The target is a bacterial DUF429 domain-containing protein.

Target sequence: MKVSENKKILITVKAYPNPNRKRGETVCCAGVDIDNRQLIRLHPVPFRDLAEHQKFRKYDIISVDCFRPSNDSRPESFSIHVPSIRILDHLDSESGTWKKRKEIVSRIPVKSMCQVIRDSSESNLSLGLVKPRDVSFEFLRRKISDPKKREEFYAQTSLLNKTKGVIEEIPLLFYYRFRCDGFEKCMGHKLSIVDWEICQAYRNWRDKYSKEELQEKIREQWLKISDTSKKDVLYFVGNMNRFRNTFLILGVFYPTKT

Starting nanobody binder, numbered sequentially along the chain: QWQLVESGGGLVQAGGSLRLSCTASGFSIEVYLMGWYRQTAGNEREWVAFIDDNGITDYADSVKGRFTISRDNAKNTVYLQMNSLKPEDTAVYYCAAVDILDEEPSHWGQGTPVTVSS

The predicted pose of the binder on its target:
């Protein structure tokens, strides 16, 4: 209902797709609103149904018309006008130094996870950029539904799910544990990792490794990504709309230290 | 079979207390966000309380300070302690399991009726 504004966004987050019976599959995307120097959430994004020239990647710079959603009061949240999505540029990793990515991401204040939680309670803040220390990785198995029954259930009420199939459930939940950098009294945090990349790694590697080997390969890789002795690690964190006290790791920023 | 079974409902005087329980069978609640919802006749279910997989809680404004949600993963059970009950709390109370990846309840209990008389 409010005015639409065109925004230039460095995409830093693509969460694993979430099936939705009413709107089809949705993806939470987030990044840096470059001109306003703020974190921004874009939801819903029907990512698998986008035209091919609109299918952006993490670290693309896009332009898109944004407006305030009617069903999400979080200050960083925007709905988008899908036809307006344009991919303007892509910032590569520059052999792991991420120099151009750092130039944009550094415009965002880094906070402790403890501070993000306080800000959420006091001002309804829902996105943060945090620096971890003492990182460890955990996973738990979860029971998933029968793939055929899951497809039938969601396909009955959504054209997207009917035509493309519902995205595969991953039978693991992944977590980082960490403490806030520079705050000795931090009791530690355990946040679920919902980044598309860790789920995709499971899907790509399950045919290459045994069950136990697969889990250890994912652990090794995600600990390497978060190795703060070798990387300038930051986490993009965000809460759930219905459960504002629950924060998730939406993405990992991990340029190699120079 | 995935199942959630609520118990502990009943008739209580205004100002009284009840403790609801919800026990899961066929799956572990450890990896789920657990919630309580309630429904009055002719209305949609409304969210009451939530507890995530780390034990972090939240409450609807109408029950904050009066209701306490807790979980015991070893017993595969979630609880709702309801104190200072009001006639407006009269409803059928439902337990739900929410997959952290989906943000919507994926499994519901059958419900337990609570009636608060004035």
């Amino acid at each position: 209902m409010k005015v639409s504004e065109n925004k230039k966004i460095l995409i830093t987050v693509k969460a694993y797709p979430n099936p939705n019976r009413k709107r089809g599959e949705t993806v939470c995307c987030a990044g840096v609103d470059i001109d306003n120097r703020q974190l921004i959430r874009l939801h819903p994004v029907p990512f698998r149904d986008l035209a091919e020239h609109q299918k952006f990647r993490k670290y693309d710079i896009i332009s898109v018309d944004c407006f305030r959603p009617s069903n999400d009061s979080r200050p960083e949240s925007f709905s988008i006008h899908v036809p307006s999505i344009r991919i303007l540029d892509h910032l590569d990793s520059e052999s792991g130094t991420w120099k151009k990515r750092k130039e944009i991401v550094s415009r965002i204040p880094v906070k402790s996870m403890c501070q993000v939680i306080r800000d959420s309670s006091e001002s309804n803040l829902s996105l943060g950029l945090v620096k971890p220390r003492d990182v460890s990785f955990e996973f738990l198995r979860r029971k998933i539904s029968d793939p055929k029954k899951r497809e039938e259930f969601y396909a009955q009420t959504s054209l997207l799910n009917k035509t493309k199939g519902v995205i595969e459930e991953i039978p693991l939940l992944f977590y980082y544990r960490f403490r806030c950098d520079g705050f000795e009294k931090c009791m530690g945090h355990k946040l679920s990792i919902v980044d598309w990349e860790i789920c995709q790694a499971y899907r790509n590697w399950r045919d290459k490794y045994s069950k136990e080997e697969l889990q250890e390969k994912i652990r090794e890789q995600w600990l390497k990504i978060s190795d703060t002795s070798k990387k300038d690690v930051l986490y993009f964190v965000g809460n759930m709309n219905r459960f504002r006290n629950t924060f998730l790791i939406l993405g990992v920023f991990y340029p190699t230290k120079t | 079979q995935w199942q959630l079974v609520e118990s502990g409902g009943g008739l209580v005087q205004a100002g009284g207390s009840l403790r609801l329980s919800c026990t899961a069978s066929g799956f572990s609640i450890e990896v789920y966000l657990m919630g309580w919802y309630r429904q009055t006749a002719g209305n949609e279910r409304e969210w009451v309380a939530f507890i995530d997989d780390n034990g972090i809680t939240d409450y609807a404004d109408s029950v904050k300070g009066r209701f306490t949600i807790s979980r015991d993963n070893a017993k595969n059970t979630v609880y709702l302690q309801m104190n200072s009950l009001k006639p407006e709390d009269t409803a059928v109370y439902y337990c739900a399991a929410v997959d952290i990846l989906d943000e919507e309840p994926s499994h519901w209990g059958q419900g337990t009726p609570v009636t608060v008389s004035s």

All structures and binding changes described here are computed predictions, and none has been checked by experiment.

## Variant 1: Position 50

What happens when F50R replaces an aromatic ring in the binder's CDR2 with arginine? Predicted affinity falls. Phe50 rests against target Phe243, and Arg50 keeps that contact while adding a hydrogen bond to the backbone of target Arg242. Binder Val98 loses its hold on Phe243, though other contacts form. The added bonds apparently cannot replace the pairing of two rings. The starting sequence remains the working design.

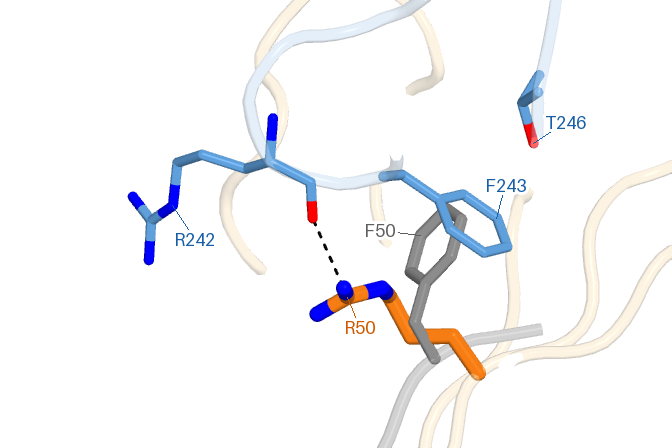
F50R, with the old side chain in gray, the new one in orange, and target Arg242, Phe243 and Thr246 in blue. Here and below, any dashes link polar atoms that lie close in one sampled model; some don't hold up in repeat predictions, and the text doesn't count them.

## Variant 2: Positions 54 and 99

How does the binder fare with two new aromatics, N54W/D99Y? The pair is predicted to weaken binding. In CDR2, Trp54 lies against target Arg177 and Lys190 but lacks Asn54's hydrogen bond to the Lys190 backbone. In CDR3, Tyr99 trades Asp99's salt bridge with target Arg142 for a hydrogen bond and some packing. Either loss could be responsible, and neither substitution is kept.

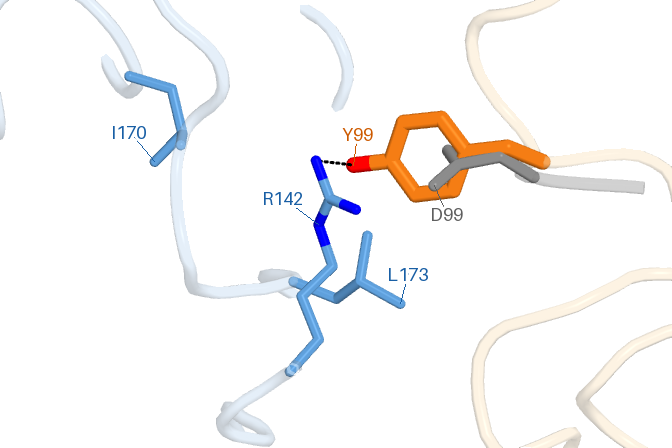
D99Y beside target Arg142, Ile170 and Leu173.

## Variant 3: Positions 50 and 99

What if F50N/D99W removes one ring and adds another? This variant scores below the working design and is dropped. Binder Asn50 still meets target Phe243, while Trp99 spreads across target Asn18, Arg142 and Leu173 at the expense of the salt bridge. That bridge may matter, but the loss of the binder's Phe50 ring could equally explain the result.

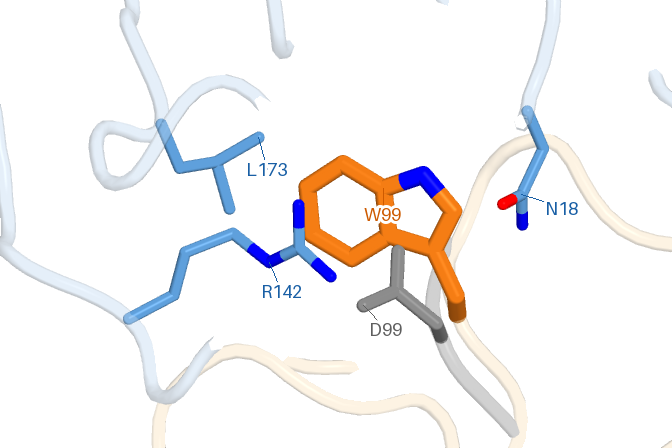
D99W among target Asn18, Arg142 and Leu173.

## Variant 4: Positions 54 and 101

What comes of N54D/L101I, which preserves the size of both side chains? Predicted affinity decreases sharply, so the working design stands. Binder Asn54 had bonded to the backbone of target Lys190, and Leu101 had touched target Leu173. The variant cannot be placed reliably on the target, leaving no new contacts to explain the drop.

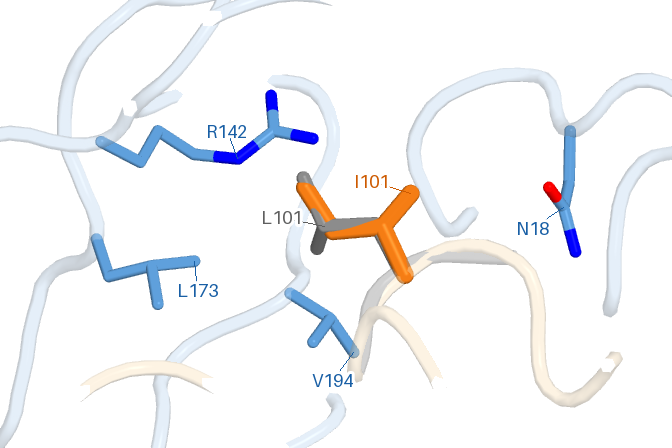
L101I with target Asn18, Arg142, Leu173 and Val194.

## Variant 5: Positions 101 and 102

How does CDR3 respond to L101I/D102N? Predicted affinity is essentially unchanged, and the pair is not adopted. Binder Ile101 stays on target Leu173, reaches Arg142 and forms a backbone hydrogen bond to Asn18. Binder Asn102 sheds the negative charge near target Glu169 but loses its own backbone bond to Asn18. These effects may cancel. Since isoleucine is tolerated here, N54D becomes the likelier cause of the previous drop.

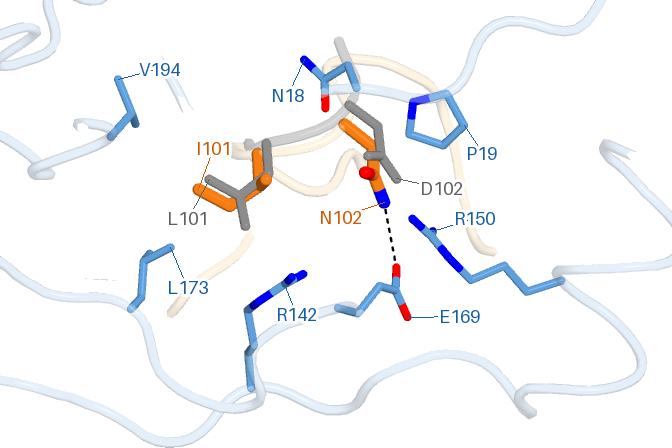
L101I/D102N with target residues including Asn18, Arg142, Glu169 and Leu173.

## Variant 6: Positions 54 and 103

What do two tyrosines, N54Y/E103Y, do? The modelled interaction gets much weaker, and both are discarded. They replace binder Asn54, bonded to target Lys190, and binder Glu103, which lies against target Met240. The rings may be hard to accommodate, but the modelled complex is too uncertain to show a cause.

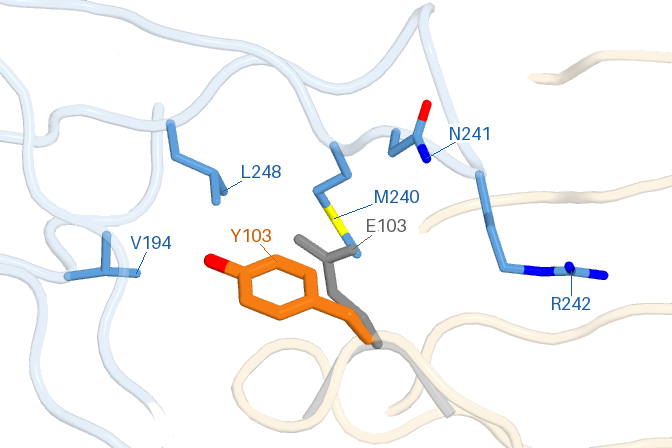
E103Y near target Met240, Asn241 and Arg242.

## Variant 7: Position 33

What follows when L33N makes a CDR1 side chain polar? Predicted affinity rises substantially. Leu33 sat against target Met240 and Phe243, whereas Asn33 only grazes Met240. Elsewhere, binder Trp47 now meets target Phe243, Asp53 settles against target Tyr175, and Asp58 bonds to the backbone of target Arg244, while a few other contacts lapse. Removing the leucine may let the neighbouring binder surface seat more closely. L33N enters the working design.

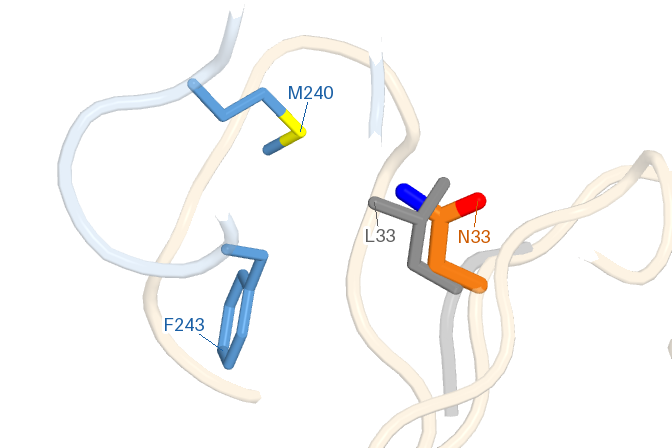
L33N next to target Met240 and Phe243.

## Variant 8: Positions 53 and 103

What is the effect of D53F/E103D, which removes one acid and shortens another? It is predicted to weaken binding greatly and is set aside. Binder Phe53 touches target Tyr175 and Ser192 but cannot reproduce Asp53's hydrogen bond to Tyr175. In the working design, Glu103 bonds to the backbone of target Asn241 and Arg242, and the shorter Asp103 loses those side-chain bonds. Both losses plausibly contribute, despite a new salt bridge from binder Asp102 to target Arg21.

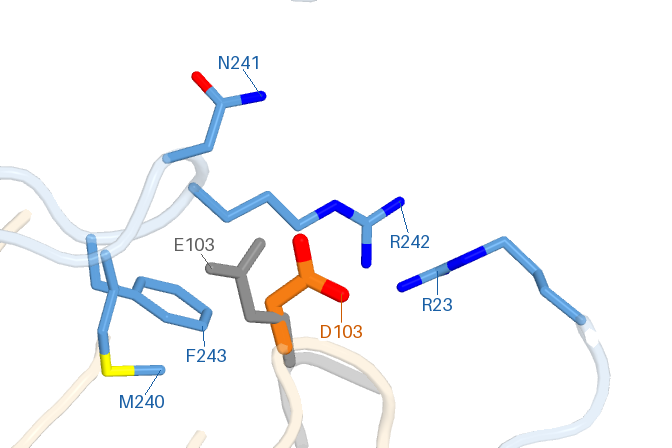
E103D alongside target Met240, Asn241, Arg242 and Phe243.

## Variant 9: Positions 50 and 101

How do F50N/L101I behave together? The variant scores far below the working design and is not kept. Binder Asn50 still contacts target Phe243, but without a ring. Binder Ile101 touches target Val194 and loses the backbone hydrogen bond that Leu101 now makes to target Asn18. Earlier variants cast suspicion on removing Phe50, although this pair does not separate the two effects.

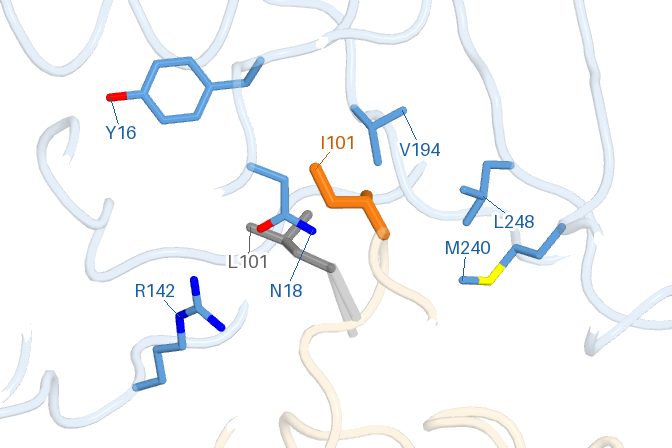
L101I amid target residues including Tyr16, Asn18 and Val194.

## Variant 10: Positions 31 and 58

Where does V31F/D58T take the design? Predicted affinity decreases, and neither substitution is retained. Binder Phe31 keeps Val31's contacts with target Leu140 and Arg142 but exchanges Leu173 for Arg141. Binder Thr58 leans on target Phe243, giving up Asp58's hydrogen bonds to the backbone of target Arg244 and Asn245. Those missing bonds are a plausible cost, though the new ring may also play a part.

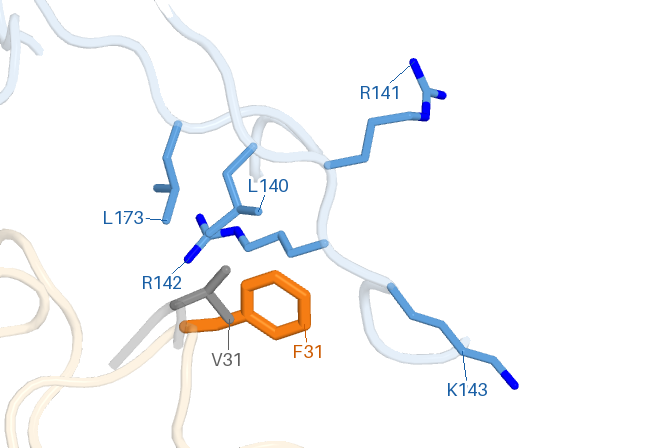
V31F by target Leu140, Arg141, Arg142 and Leu173.

## Variant 11: Positions 58 and 102

What if D58N/D102S neutralizes two aspartates? The modelled interaction gets stronger. Binder Asn58 preserves the bonds to the backbone of target Arg244 and Asn245, adds one to Thr246 and touches Phe243. Binder Ser102, like Asp102, only skims target Asn18 and Met240. The contacts point toward position 58, but the charge removed at 102 could also matter. Both substitutions join L33N in the working design.

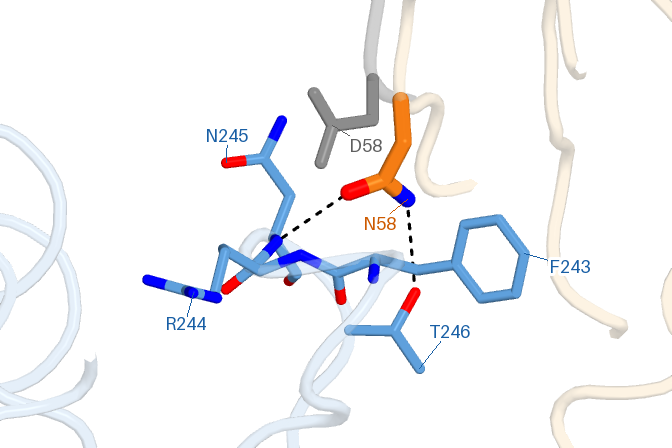
D58N with target Phe243, Arg244, Asn245 and Thr246.

## Variant 12: Position 50

What difference does the single hydroxyl of F50Y make? Predicted affinity falls steeply, so the binder keeps Phe50. Both rings lie against target Phe243, and the contacts do not explain the gap. One possibility is that the hydroxyl is buried without a partner. A need for a wholly nonpolar ring would also fit the arginine and asparagine variants.

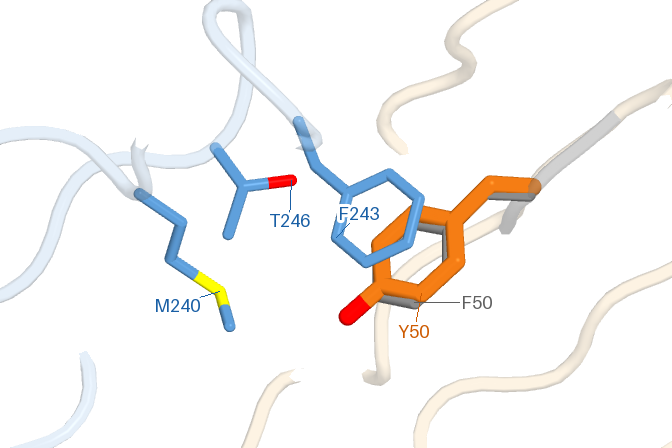
F50Y beside target Met240, Phe243 and Thr246.

## Variant 13: Positions 57 and 104

How does T57N/E104I compare? It scores below the working design, which stays as it is. Binder residue 57 bonds to target Asn245 through its backbone, and that bond survives the substitution. Binder Glu104, however, had a salt bridge with target Arg242, while Ile104 merely brushes target Asn20. The lost charge pair is the more evident explanation.

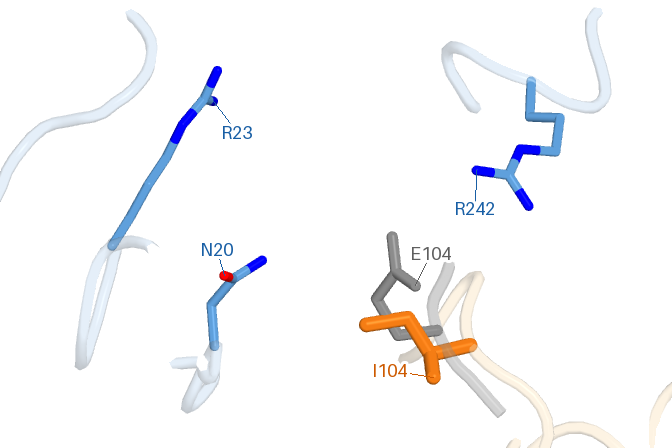
E104I near target Asn20, Arg23 and Arg242.

## Variant 14: Position 53

What happens when D53E lengthens a CDR2 acid by one carbon? The substitution is predicted to weaken binding and is not carried forward. Glu53 retains the hydrogen bond and packing with target Tyr175 and even adds a bond to target Ser192, so the contacts leave the result unexplained. Holding a more flexible side chain in place may cost more than the extra bond returns.

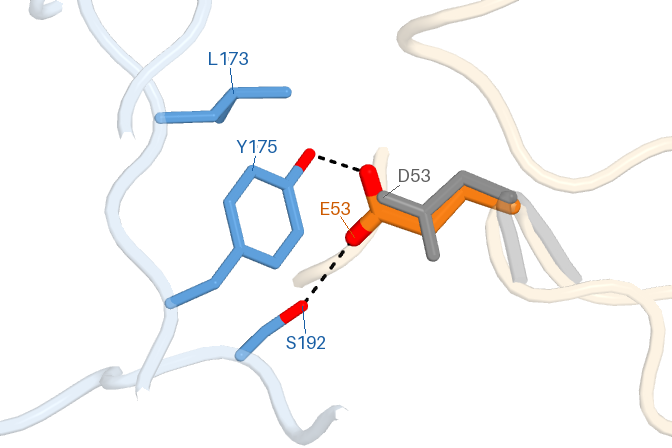
D53E with target Leu173, Tyr175 and Ser192.

## Variant 15: Positions 26 and 32

What does G26A/Y32L do in CDR1? The modelled interaction becomes far weaker, and the pair is rejected. Binder Gly26 and Tyr32 hardly reach target Lys143, and their replacements make no consistent target contact. Yet binder Glu30 loses target Leu140, Val31 loses target Leu173, and Asn58 loses its bond to target Thr246, even as CDR3 gains packing. One or both original residues may support the loop's shape.

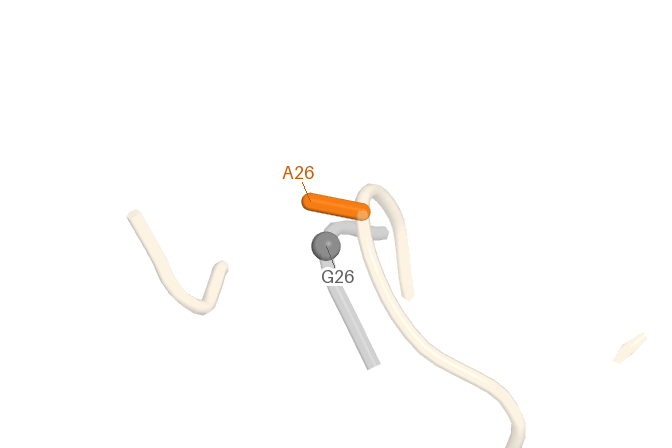
G26A, with the old binder laid onto the new pose and no target residue near enough to draw.

## Variant 16: Positions 31 and 101

What results when V31W/L101K adds a large ring and a positive charge? Predicted affinity increases, and both substitutions enter the working design. Binder Trp31 stays on target Leu140 and Arg142 and reaches Lys143 in place of Leu173, plausibly resting its broad face on these long side chains. Binder Lys101 keeps Leu101's contacts with target Tyr16 and Val194, but loses the backbone bond to Asn18 and sits near the similarly charged Arg142. Binder Trp2, Trp47 and Glu104 also gain contacts, and the benefit cannot be assigned to either substitution alone.

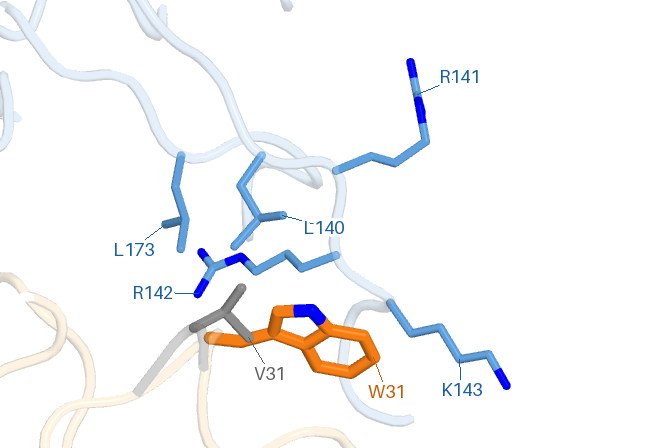
V31W against target Leu140, Arg142, Lys143 and Leu173.

## Variant 17: Position 31

What if W31L exchanges that ring for leucine? Predicted affinity falls, so Trp31 stays. Binder Leu31 touches target Leu140, Arg142 and Leu173, as valine did, and misses Lys143. The bond from binder Glu104 to the backbone of target Arg21 also disappears. With Lys101 unchanged, this supports a contribution from the tryptophan itself, perhaps through its reach.

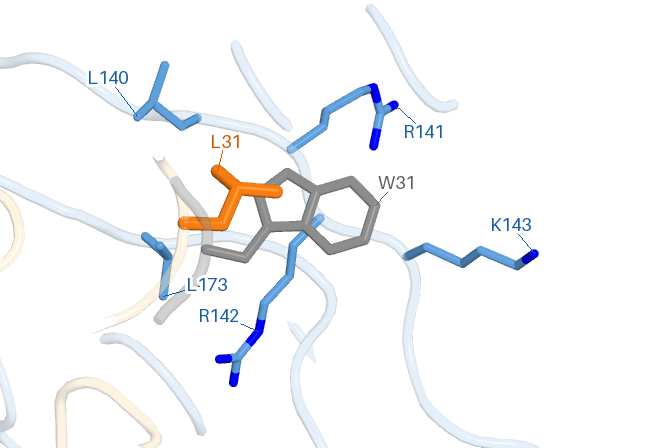
W31L with target Leu140, Arg142, Lys143 and Leu173.

## What this target wants from a binder

The best design carries V31W/L33N/D58N/L101K/D102S. Its predicted affinity is far above that of the start, and its interface is modelled with confidence.

Final sequence: QWQLVESGGGLVQAGGSLRLSCTASGFSIEWYNMGWYRQTAGNEREWVAFIDDNGITNYADSVKGRFTISRDNAKNTVYLQMNSLKPEDTAVYYCAAVDIKSEEPSHWGQGTPVTVSS

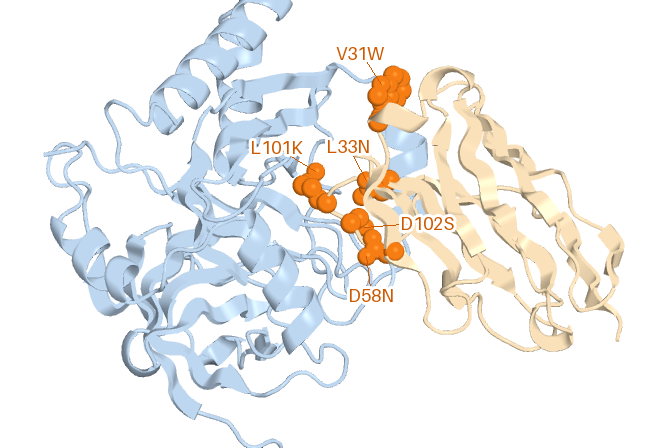
The whole final complex, with the target in pale blue, the binder in pale orange and side chains that differ from the start as orange spheres.

The predictions favor a binder that meets target Phe243 with Phe50 and Trp47 and forms hydrogen bonds along the surrounding backbone. Binder Asn58 and Glu103 supply such bonds, and the latter appears to need glutamate's length. Nearby, binder position 33 does much better with asparagine than leucine, despite making less contact.

Along target Leu140 to Lys143, the predictions favor tryptophan at binder position 31 and are consistent with keeping Asp99 paired with target Arg142. They also favor short polar side chains in CDR2, with Asp53 at target Tyr175 and probably Asn54 at target Lys190. The binder's Lys101 and Ser102 are compatible with this interface, but their separate value is unknown.

The clearest things to avoid in the binder are a polar or charged group at position 50, a longer acid at 53 and leucine in place of Trp31. Paired substitutions also argue, less directly, against replacing Asn54, Asp99, Glu103 or Glu104, or changing Gly26 and Tyr32 together. An extra hydrogen bond or a larger ring does not by itself ensure higher predicted affinity.